Design review: an antibody Fv against a glutaredoxin domain-containing protein

Target, a glutaredoxin domain-containing protein from Pentapetalae: MERISEMVSDNPVVIFSKSSCWVSHSIKSLLYGLGANLTVYDLDLITGGYEIEQALRPLGHSPTVPAVFIGGDFAGGAKEIVTLHVNGSLISKL
Starting binder, an antibody Fv with heavy and light chains: VH: EVQLQQSGVELVRAGSSVKMSCKASGYTFTTYYFNWVKQRPGQGLEWIGYNPNDKGSTTYNEKFKGKTTLTVDKSSNTAYMQLRSLTSEDSAVYFCARGFGHPRNSNDDYWGQGTTLTVSS VL: DIQMTQIPSSLSASLGDRVSISCRASQDIDIFLNWYQQKPDGTIKLLIYFAVILHSGVPSRFSGSGSGTDYSLTISNLEQEDIATYFCQQIMSDPPTFGGGTKLEIK

In silico complex, binder last:
Amino acid sequence: MERISEMVSDNPVVIFSKSSCWVSHSIKSLLYGLGANLTVYDLDLITGGYEIEQALRPLGHSPTVPAVFIGGDFAGGAKEIVTLHVNGSLISKL
Amino acid sequence: EVQLQQSGVELVRAGSSVKMSCKASGYTFTTYYFNWVKQRPGQGLEWIGYNPNDKGSTTYNEKFKGKTTLTVDKSSNTAYMQLRSLTSEDSAVYFCARGFGHPRNSNDDYWGQGTTLTVSS
Amino acid sequence: DIQMTQIPSSLSASLGDRVSISCRASQDIDIFLNWYQQKPDGTIKLLIYFAVILHSGVPSRFSGSGSGTDYSLTISNLEQEDIATYFCQQIMSDPPTFGGGTKLEIK
């Protein structure tokens, strides 16, 4: 969790994803289309990515990636981000 | 403008191999998130796999594992799909589609025009 | 694999009509579903992603709905250019599977 806190506090919008995951690609595309200044960590491509993935599991979202942080706060996984978008709340958090 | 240009019509013999290409044009950035999709005449669409990422990892539909090899040439912005041990069941139109590219090109879902493969006995 | 069942397989309607196309998943896909249009010349484009969000440049007469296992694409005020085959695709799990398609004709 300390490493995750550092990664998300330095950047306005952070996504933890996997480079070959269709759902992660779709969430990245949504966030980019809304103009987010998005920082991407592809956990299958970075050192310690497995440990980060395990640390994300207690946040209770499914699937564990993608996981999105806005302003250092956990905003949700794929389902939660789409829900925020559909109800109009996502753009205001960006 | 961004476009995906696929290689031309292929007429090949059963038992041989074919390698088709999908070239991104209209900008200089390389994408490695090409998808490949098969469409047999009068039938639906079947996802084949992703081209490899920067680490060389590739995800295949299990149905096409062993039948296909997906590669990328980043220097030419070209994705490749090789099909081996061709049979009449491989006769189809094959599409490439770009899922994600450069971070500022979000929501860009581009499909190539398709490559028609006909396998003769 | 998640199987996608698309109904009807073909549809004939008049200009100006409102039509709906159904897509059912073999398990819960929680709005992780795309809709595509394939024109008669074979070209394919994305219409709707995440079941309900219109892709950039898609006319507002297209709309998507659904949740869980049941989804639909609705086209209102049909126009001649809407002659196409429409496909749903689940993106919940690999492999991302497609429905069998719905061929739309204008009579």

The structures and the changes in binding described here all came from a computational model judging predicted interfaces, and none of them was measured. Residues are numbered sequentially along each chain.

1. Binding after the light-chain swaps F32->H and F50->V was predicted to be weaker than the incumbent's, which at this point was the starting design, so that design stayed in place. F32 sat in CDR-L1 and F50 in CDR-L2. The first swap traded a phenyl ring for a smaller, more polar one, and the second replaced a ring with a short aliphatic side chain. The model had no reliable placement on the target before or after, so contacts could not explain the drop.

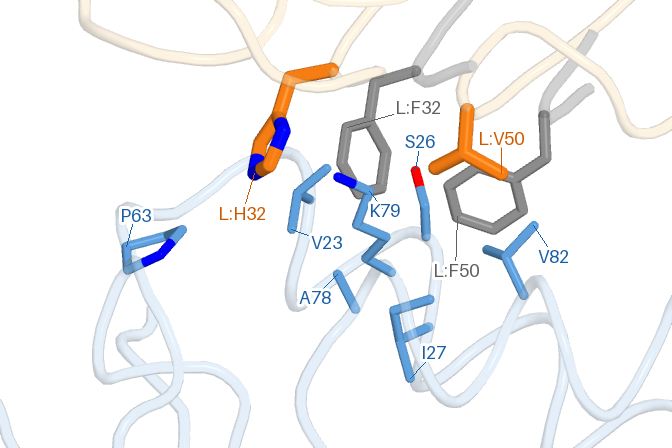
Light-chain F50->V and F32->H, with the old side chains in gray, the new ones in orange and target residues, including V23, I27, K79 and V82, in blue. Each close-up shows one of several predicted models, with close polar atoms joined by dashes; the text follows the consensus of the predictions, so the two can differ.

2. With heavy-chain Y50->N and light-chain F50->Y and I53->T in the binder, the complex was expected to form less readily than the incumbent's, and the starting design was kept again. All three positions lay in second CDR loops, and all three swaps added polarity or removed greasy surface. That may have cost some packing, but neither version was placed with confidence, and the three effects could not be separated.

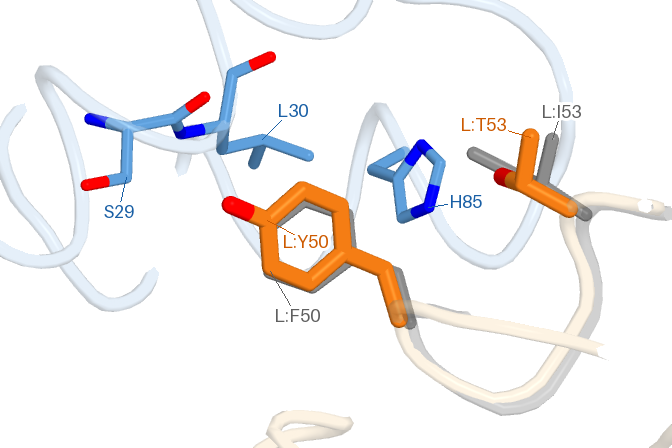
Light-chain F50->Y and I53->T, drawn with target S29, L30 and H85.

3. Should heavy-chain N107->D be adopted, the model predicted, the target would be held more tightly, and this single swap became the new incumbent. Position 107 was in CDR-H3. The two side chains are nearly the same size, so the main change was a negative charge in place of a neutral amide. N107 had come from a design without a trustworthy placement, and D107 made no lasting contact of its own, so the source of the gain stayed open.

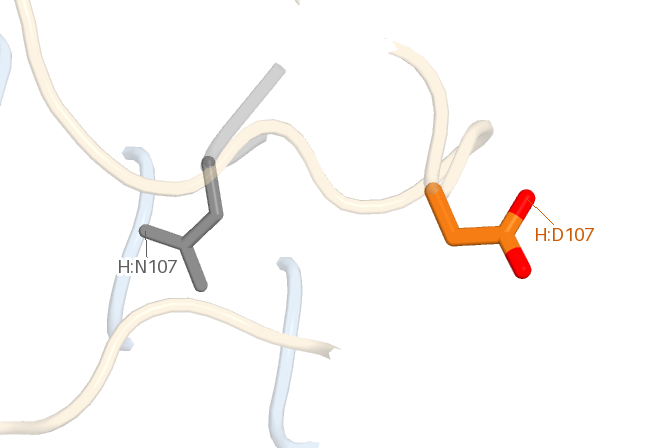
Heavy-chain N107->D, with no target residue close enough to be drawn.

4. Binding after heavy-chain R104->P and D108->F, together with light-chain P96->L, was predicted to be far stronger, and the trio was carried forward. Before the round, R104 in CDR-H3 packed on target Y32 and P96 in CDR-L3 packed on target W22, while D108 touched nothing steadily. Afterward none of the three new side chains had a steady contact. The gains appeared elsewhere as the binder shifted: heavy-chain F100 now packed on target S20 and C21, and heavy-chain D107 hydrogen-bonded to target W22. In exchange, heavy-chain Y33, N35 and Y50 lost their contacts with H25, W22 and S20. The swaps probably acted indirectly, through the new placement, and the credit belonged to the group.

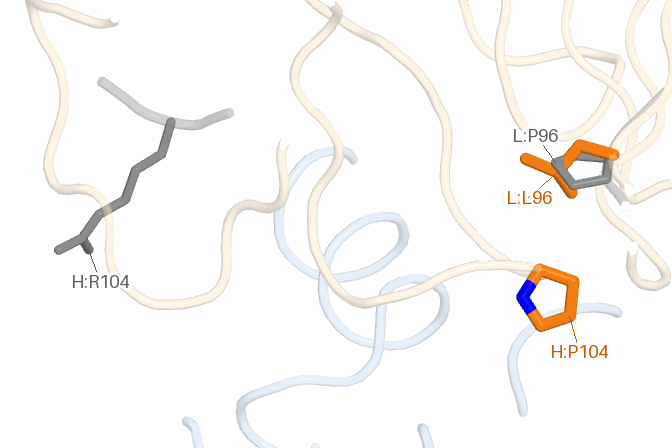
Heavy-chain R104->P and light-chain P96->L, with no target residue close enough to be drawn.

5. With heavy-chain Y32->F, G101->S and H102->K in the binder, the complex was expected to form far less readily, and the incumbent stayed. Y32 in CDR-H1 had only grazed target H25, G101 in CDR-H3 had only grazed S20, and H102 had no steady contact. The variant could not be placed with confidence. Such slight contacts did not account for so large a drop, and no one swap could be blamed.

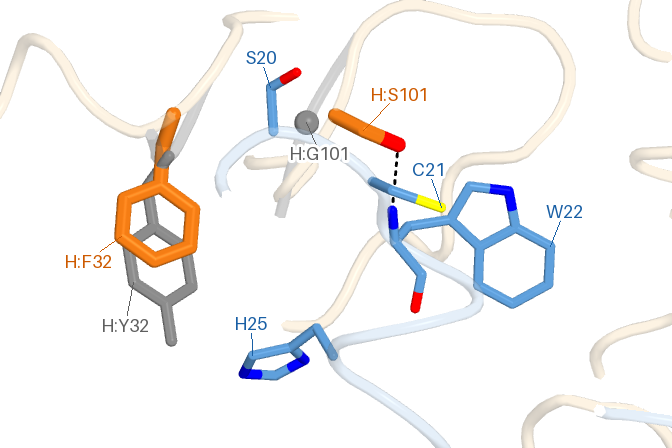
Heavy-chain G101->S and Y32->F, drawn with target S20, C21, W22 and H25.

6. Should heavy-chain Y33->T and F100->W and light-chain I91->F be adopted, the target was predicted to be held far more weakly, so the incumbent stayed. F100 had been a hub of CDR-H3, packing on target S19, S20, C21, W22 and H25. In its place W100 packed on S29 and target Y32, in a different overall placement. Light-chain F91 kept the W22 contact of I91 and added V23 and S26, while position 33 had no steady contact either way. Tryptophan is larger than phenylalanine, and it may not have fitted the space F100 had filled, though the company it came in left that uncertain.

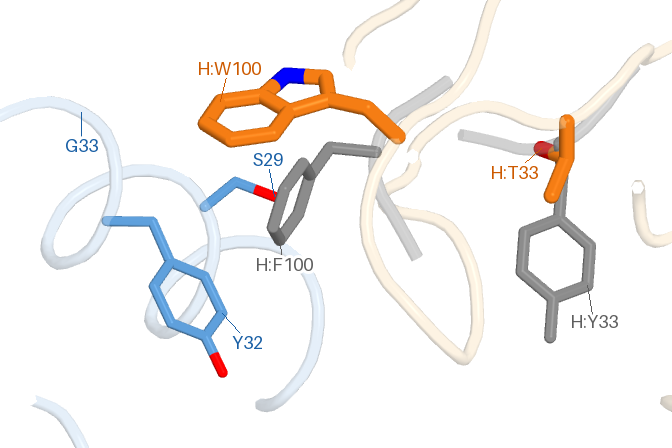
Heavy-chain F100->W and Y33->T, drawn with target S29, Y32 and G33.

7. Binding after heavy-chain Y32->F and F100->W and light-chain I91->F was predicted to be far weaker, and the incumbent was retained. F100 and I91 were the side chains with real contacts to lose, F100 across the S19 to W22 stretch and H25, and I91 on W22. No reliable placement remained to show what the replacements did. The result agreed with a size limit at position 100 or 91, but could not say which.

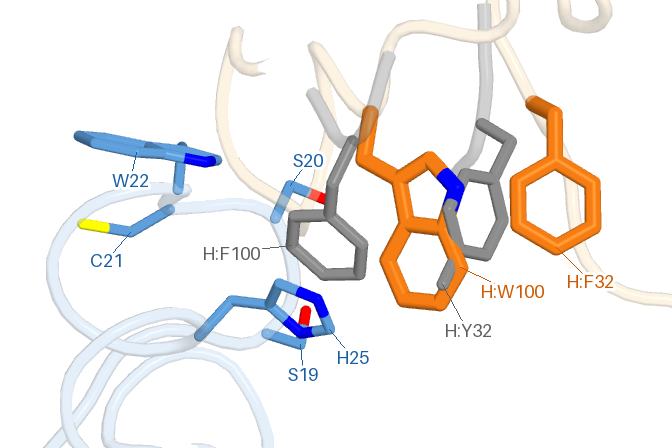
Heavy-chain F100->W and Y32->F, drawn with target S19, S20, C21, W22 and H25.

8. With heavy-chain D107->V and light-chain D30->Q and F50->S in the binder, the complex was expected to form far less readily, and none of the three was kept. D107 had hydrogen-bonded to and packed on target W22. D30 in CDR-L1 had formed a salt bridge with target K79, and F50 had packed on W22, V23, I27, A78 and V82. Valine and glutamine carry no charge, and serine offers little greasy surface, so the swaps probably stripped out several kinds of contact at once. The variant had no dependable placement.

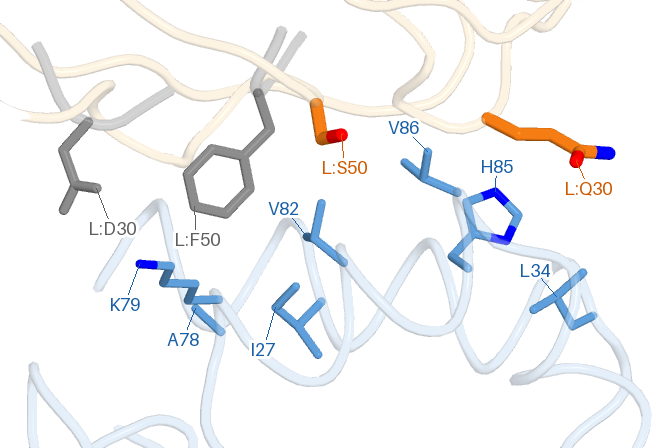
Light-chain F50->S and D30->Q, drawn with target I27, A78, K79, V82 and others nearby.

9. Should heavy-chain N105->D, S106->H and F108->S be adopted, the target was predicted to be held far more weakly, so the incumbent stood. All three lay in CDR-H3. N105 had brushed target W22 and V23, S106 had brushed W22, and F108 had touched nothing steadily. The model lost its confident placement, and contacts this light did not explain why.

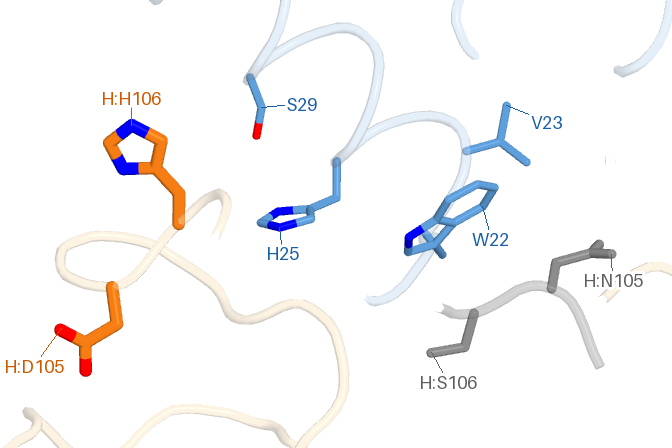
Heavy-chain N105->D and S106->H, drawn with target W22, V23, H25 and S29.

10. Binding after light-chain I91->F, made alone, was predicted to be far weaker, and I91 was kept. F91 still packed on target W22, so the contact itself survived. Around it the placement shifted: light-chain F50 lost A78 and light-chain I53 lost L30, while light-chain I31 gained K79 and I53 gained V82. The likeliest reading is that the bulkier ring pushed its neighbors out of position.

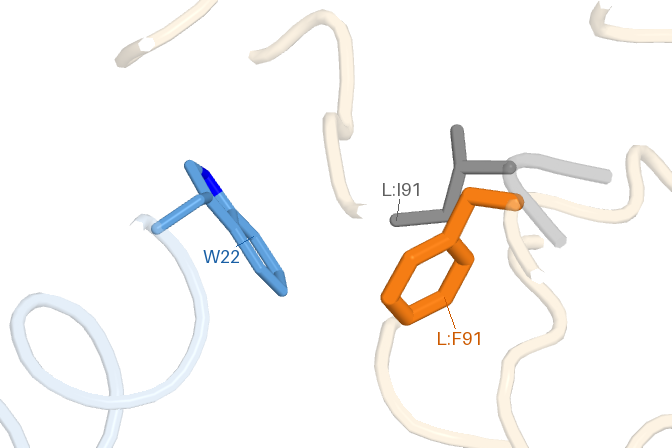
Light-chain I91->F, drawn with target W22.

11. With light-chain D30->Y, Y49->M and I91->L in the binder, the complex was expected to form far less readily, and the incumbent stayed. D30 had held K79 through opposite charges, which tyrosine cannot normally do. Y49, a framework residue, had packed on target W22 and S26, and I91 had packed on W22. Losing the charge pair probably hurt, but with no confident placement the three swaps could not be told apart.

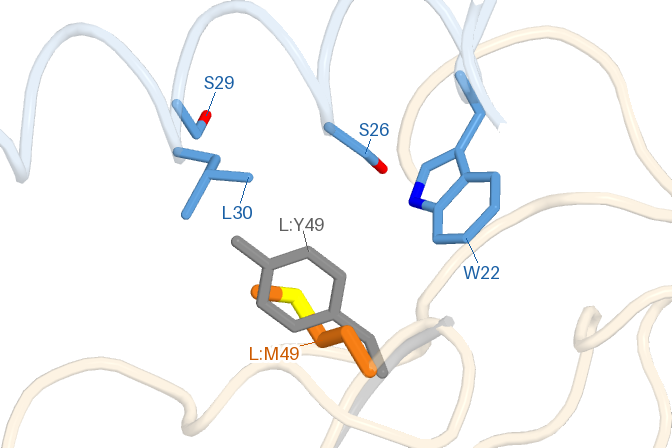
Light-chain Y49->M, drawn with target W22, S26, S29 and L30.

12. Should heavy-chain Y32->P and F100->L be adopted, the target was predicted to be held far more weakly, and neither was taken up. Y32 had only grazed target H25, whereas F100 had packed on five target residues. Leucine is greasy but has no aromatic ring, which may have left that surface poorly covered. The variant had no trustworthy placement, and the proline could have contributed too.

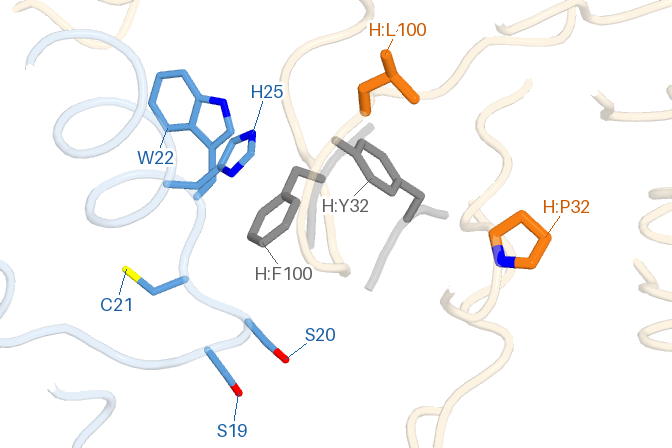
Heavy-chain F100->L and Y32->P, drawn with target S19, S20, C21, W22 and H25.

13. Binding after heavy-chain S57->K, a lone swap in CDR-H2, was predicted to be far weaker, so S57 stayed. Neither serine nor lysine had a steady contact with the target. The visible change was at light-chain F50, which gave up target I27, A78 and V82 and gained only S26. That lost packing fits the drop, but the contacts did not show how a long, positively charged side chain at position 57 brought it about.

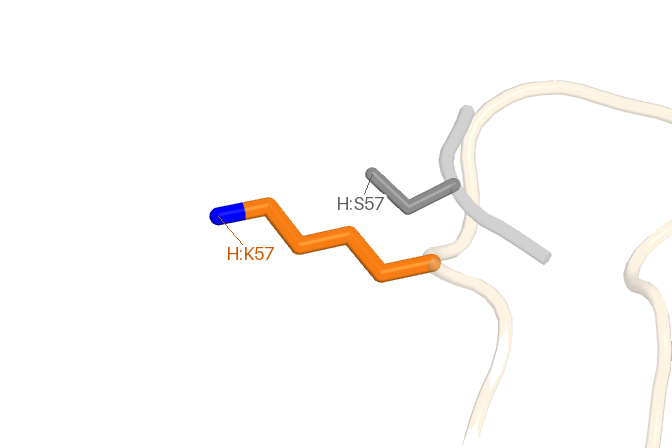
Heavy-chain S57->K, with no target residue close enough to be drawn.

14. With heavy-chain D107->P and light-chain I31->L in the binder, the complex was expected to form far less readily, and the incumbent held. P107 still packed on target W22 but lost the hydrogen bond, and L31 kept V82 and added K79. Other contacts appeared: the backbone of heavy-chain N105 hydrogen-bonded to W22, heavy-chain S106 packed on W22, and light-chain V52 packed on V82. Against these, heavy-chain F100 lost C21, light-chain Y49 lost W22, and light-chain F50 lost V23. Proline has no polar side chain to replace aspartate's, which may have been part of the cost.

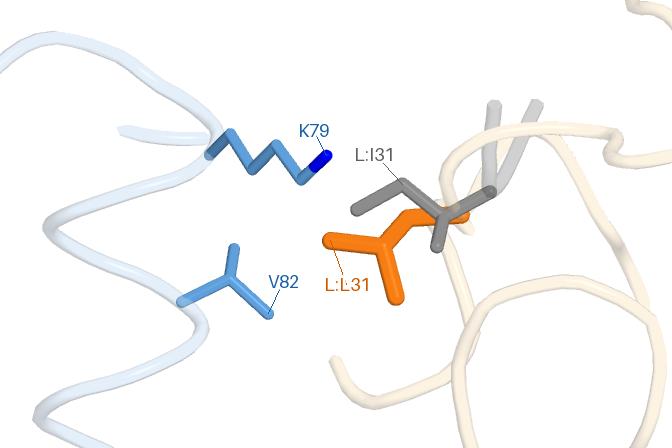
Light-chain I31->L, drawn with target K79 and V82.

15. Should heavy-chain T31->N and G101->H and light-chain V52->A be adopted, the target was predicted to be held far more weakly, and the incumbent was left unchanged. T31 had grazed target S19 and S20, G101 had grazed S20, and V52 in CDR-L2 had packed on V86. Alanine is smaller than valine and would be expected to cover V86 less well, but that alone seemed too little for so large a loss. No reliable placement was left to inspect.

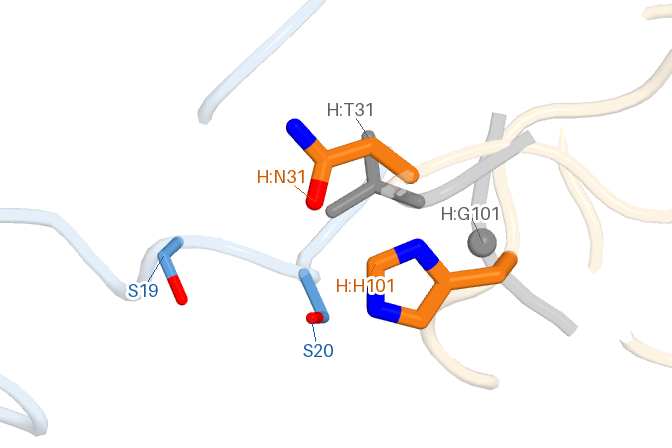
Heavy-chain T31->N and G101->H, drawn with target S19 and S20.

16. Binding after heavy-chain H102->K and light-chain D94->N was predicted to be stronger, and the pair became the new incumbent. Neither position, one in CDR-H3 and the other in CDR-L3, had a steady contact before or after. The one recorded gain was heavy-chain N105, which now packed on target W22 where it had only brushed it. The contacts did not reveal how the swaps led to that, or which of them mattered.

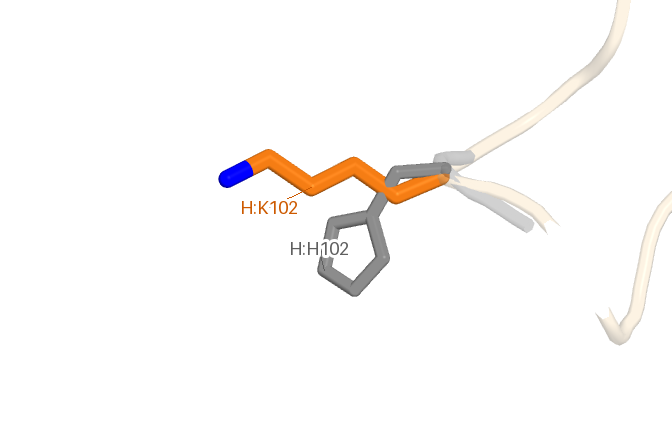
Heavy-chain H102->K, with no target residue close enough to be drawn.

17. With heavy-chain G101->L and N105->R and light-chain Y49->F in the binder, the complex was expected to form far less readily, and the incumbent stayed. N105 had packed on target W22, Y49 on W22 and S26, and G101 had barely met S20. Arginine is much longer than asparagine and charged, so it may not have suited the spot beside W22. The variant had no confident placement, and the other two swaps remained equally possible causes.

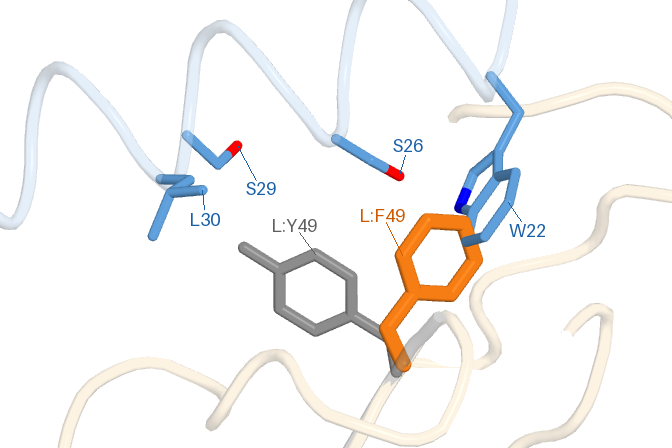
Light-chain Y49->F, drawn with target W22, S26, S29 and L30.

The best design overall was the incumbent from round 16, predicted to bind far more strongly than the starting design: VH: EVQLQQSGVELVRAGSSVKMSCKASGYTFTTYYFNWVKQRPGQGLEWIGYNPNDKGSTTYNEKFKGKTTLTVDKSSNTAYMQLRSLTSEDSAVYFCARGFGKPPNSDFDYWGQGTTLTVSS VL: DIQMTQIPSSLSASLGDRVSISCRASQDIDIFLNWYQQKPDGTIKLLIYFAVILHSGVPSRFSGSGSGTDYSLTISNLEQEDIATYFCQQIMSNPLTFGGGTKLEIK

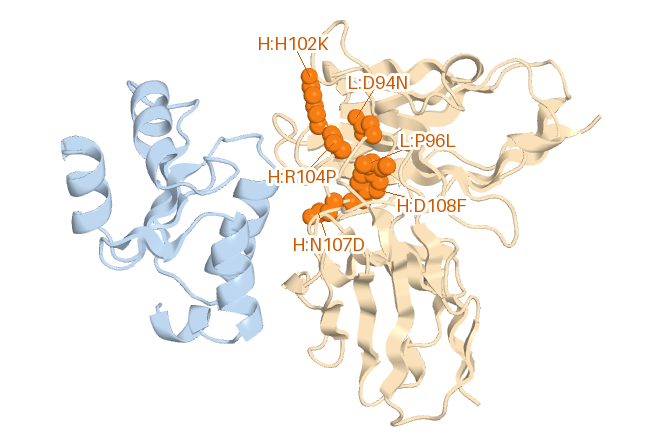
The whole final complex, with the target in pale blue, the binder in pale orange and the side chains that differ from the start as orange spheres.

What this target wants from a binder, as far as the predictions go, is a greasy, partly aromatic surface closed around target W22, with acidic groups at two points. Light-chain F50 carried the broadest patch, over W22, V23, I27, A78 and V82. The predictions favored phenylalanine there over valine, tyrosine or serine, though each was tried in company. Heavy-chain F100 covered S19 through W22 and H25, and both tryptophan and leucine appeared only in far weaker combinations.

Light-chain I91 gave a cleaner lesson: phenylalanine alone was predicted to cost a great deal, so a mid-sized aliphatic side chain is favored beside W22. Light-chain I31, V52 and I53 filled similar roles against V82, V86 and L30. Light-chain F32 and Y49 added aromatic packing on W22.

The predictions favored aspartate at heavy-chain 107, where it helped on its own and later hydrogen-bonded to W22, and at light-chain 30, where it paired with K79. Uncharged replacements at either site came only in far weaker combinations. Heavy-chain N105 was best left as it was, since aspartate and arginine both appeared in losing groups.

The predictions advise against a lysine at heavy-chain 57, which was far weaker by itself, and against crowding position 91. The swaps at heavy-chain 102, 104 and 108 and light-chain 94 and 96 are best kept together, because their separate effects are unknown. Whether any of these designs binds at all is also unknown.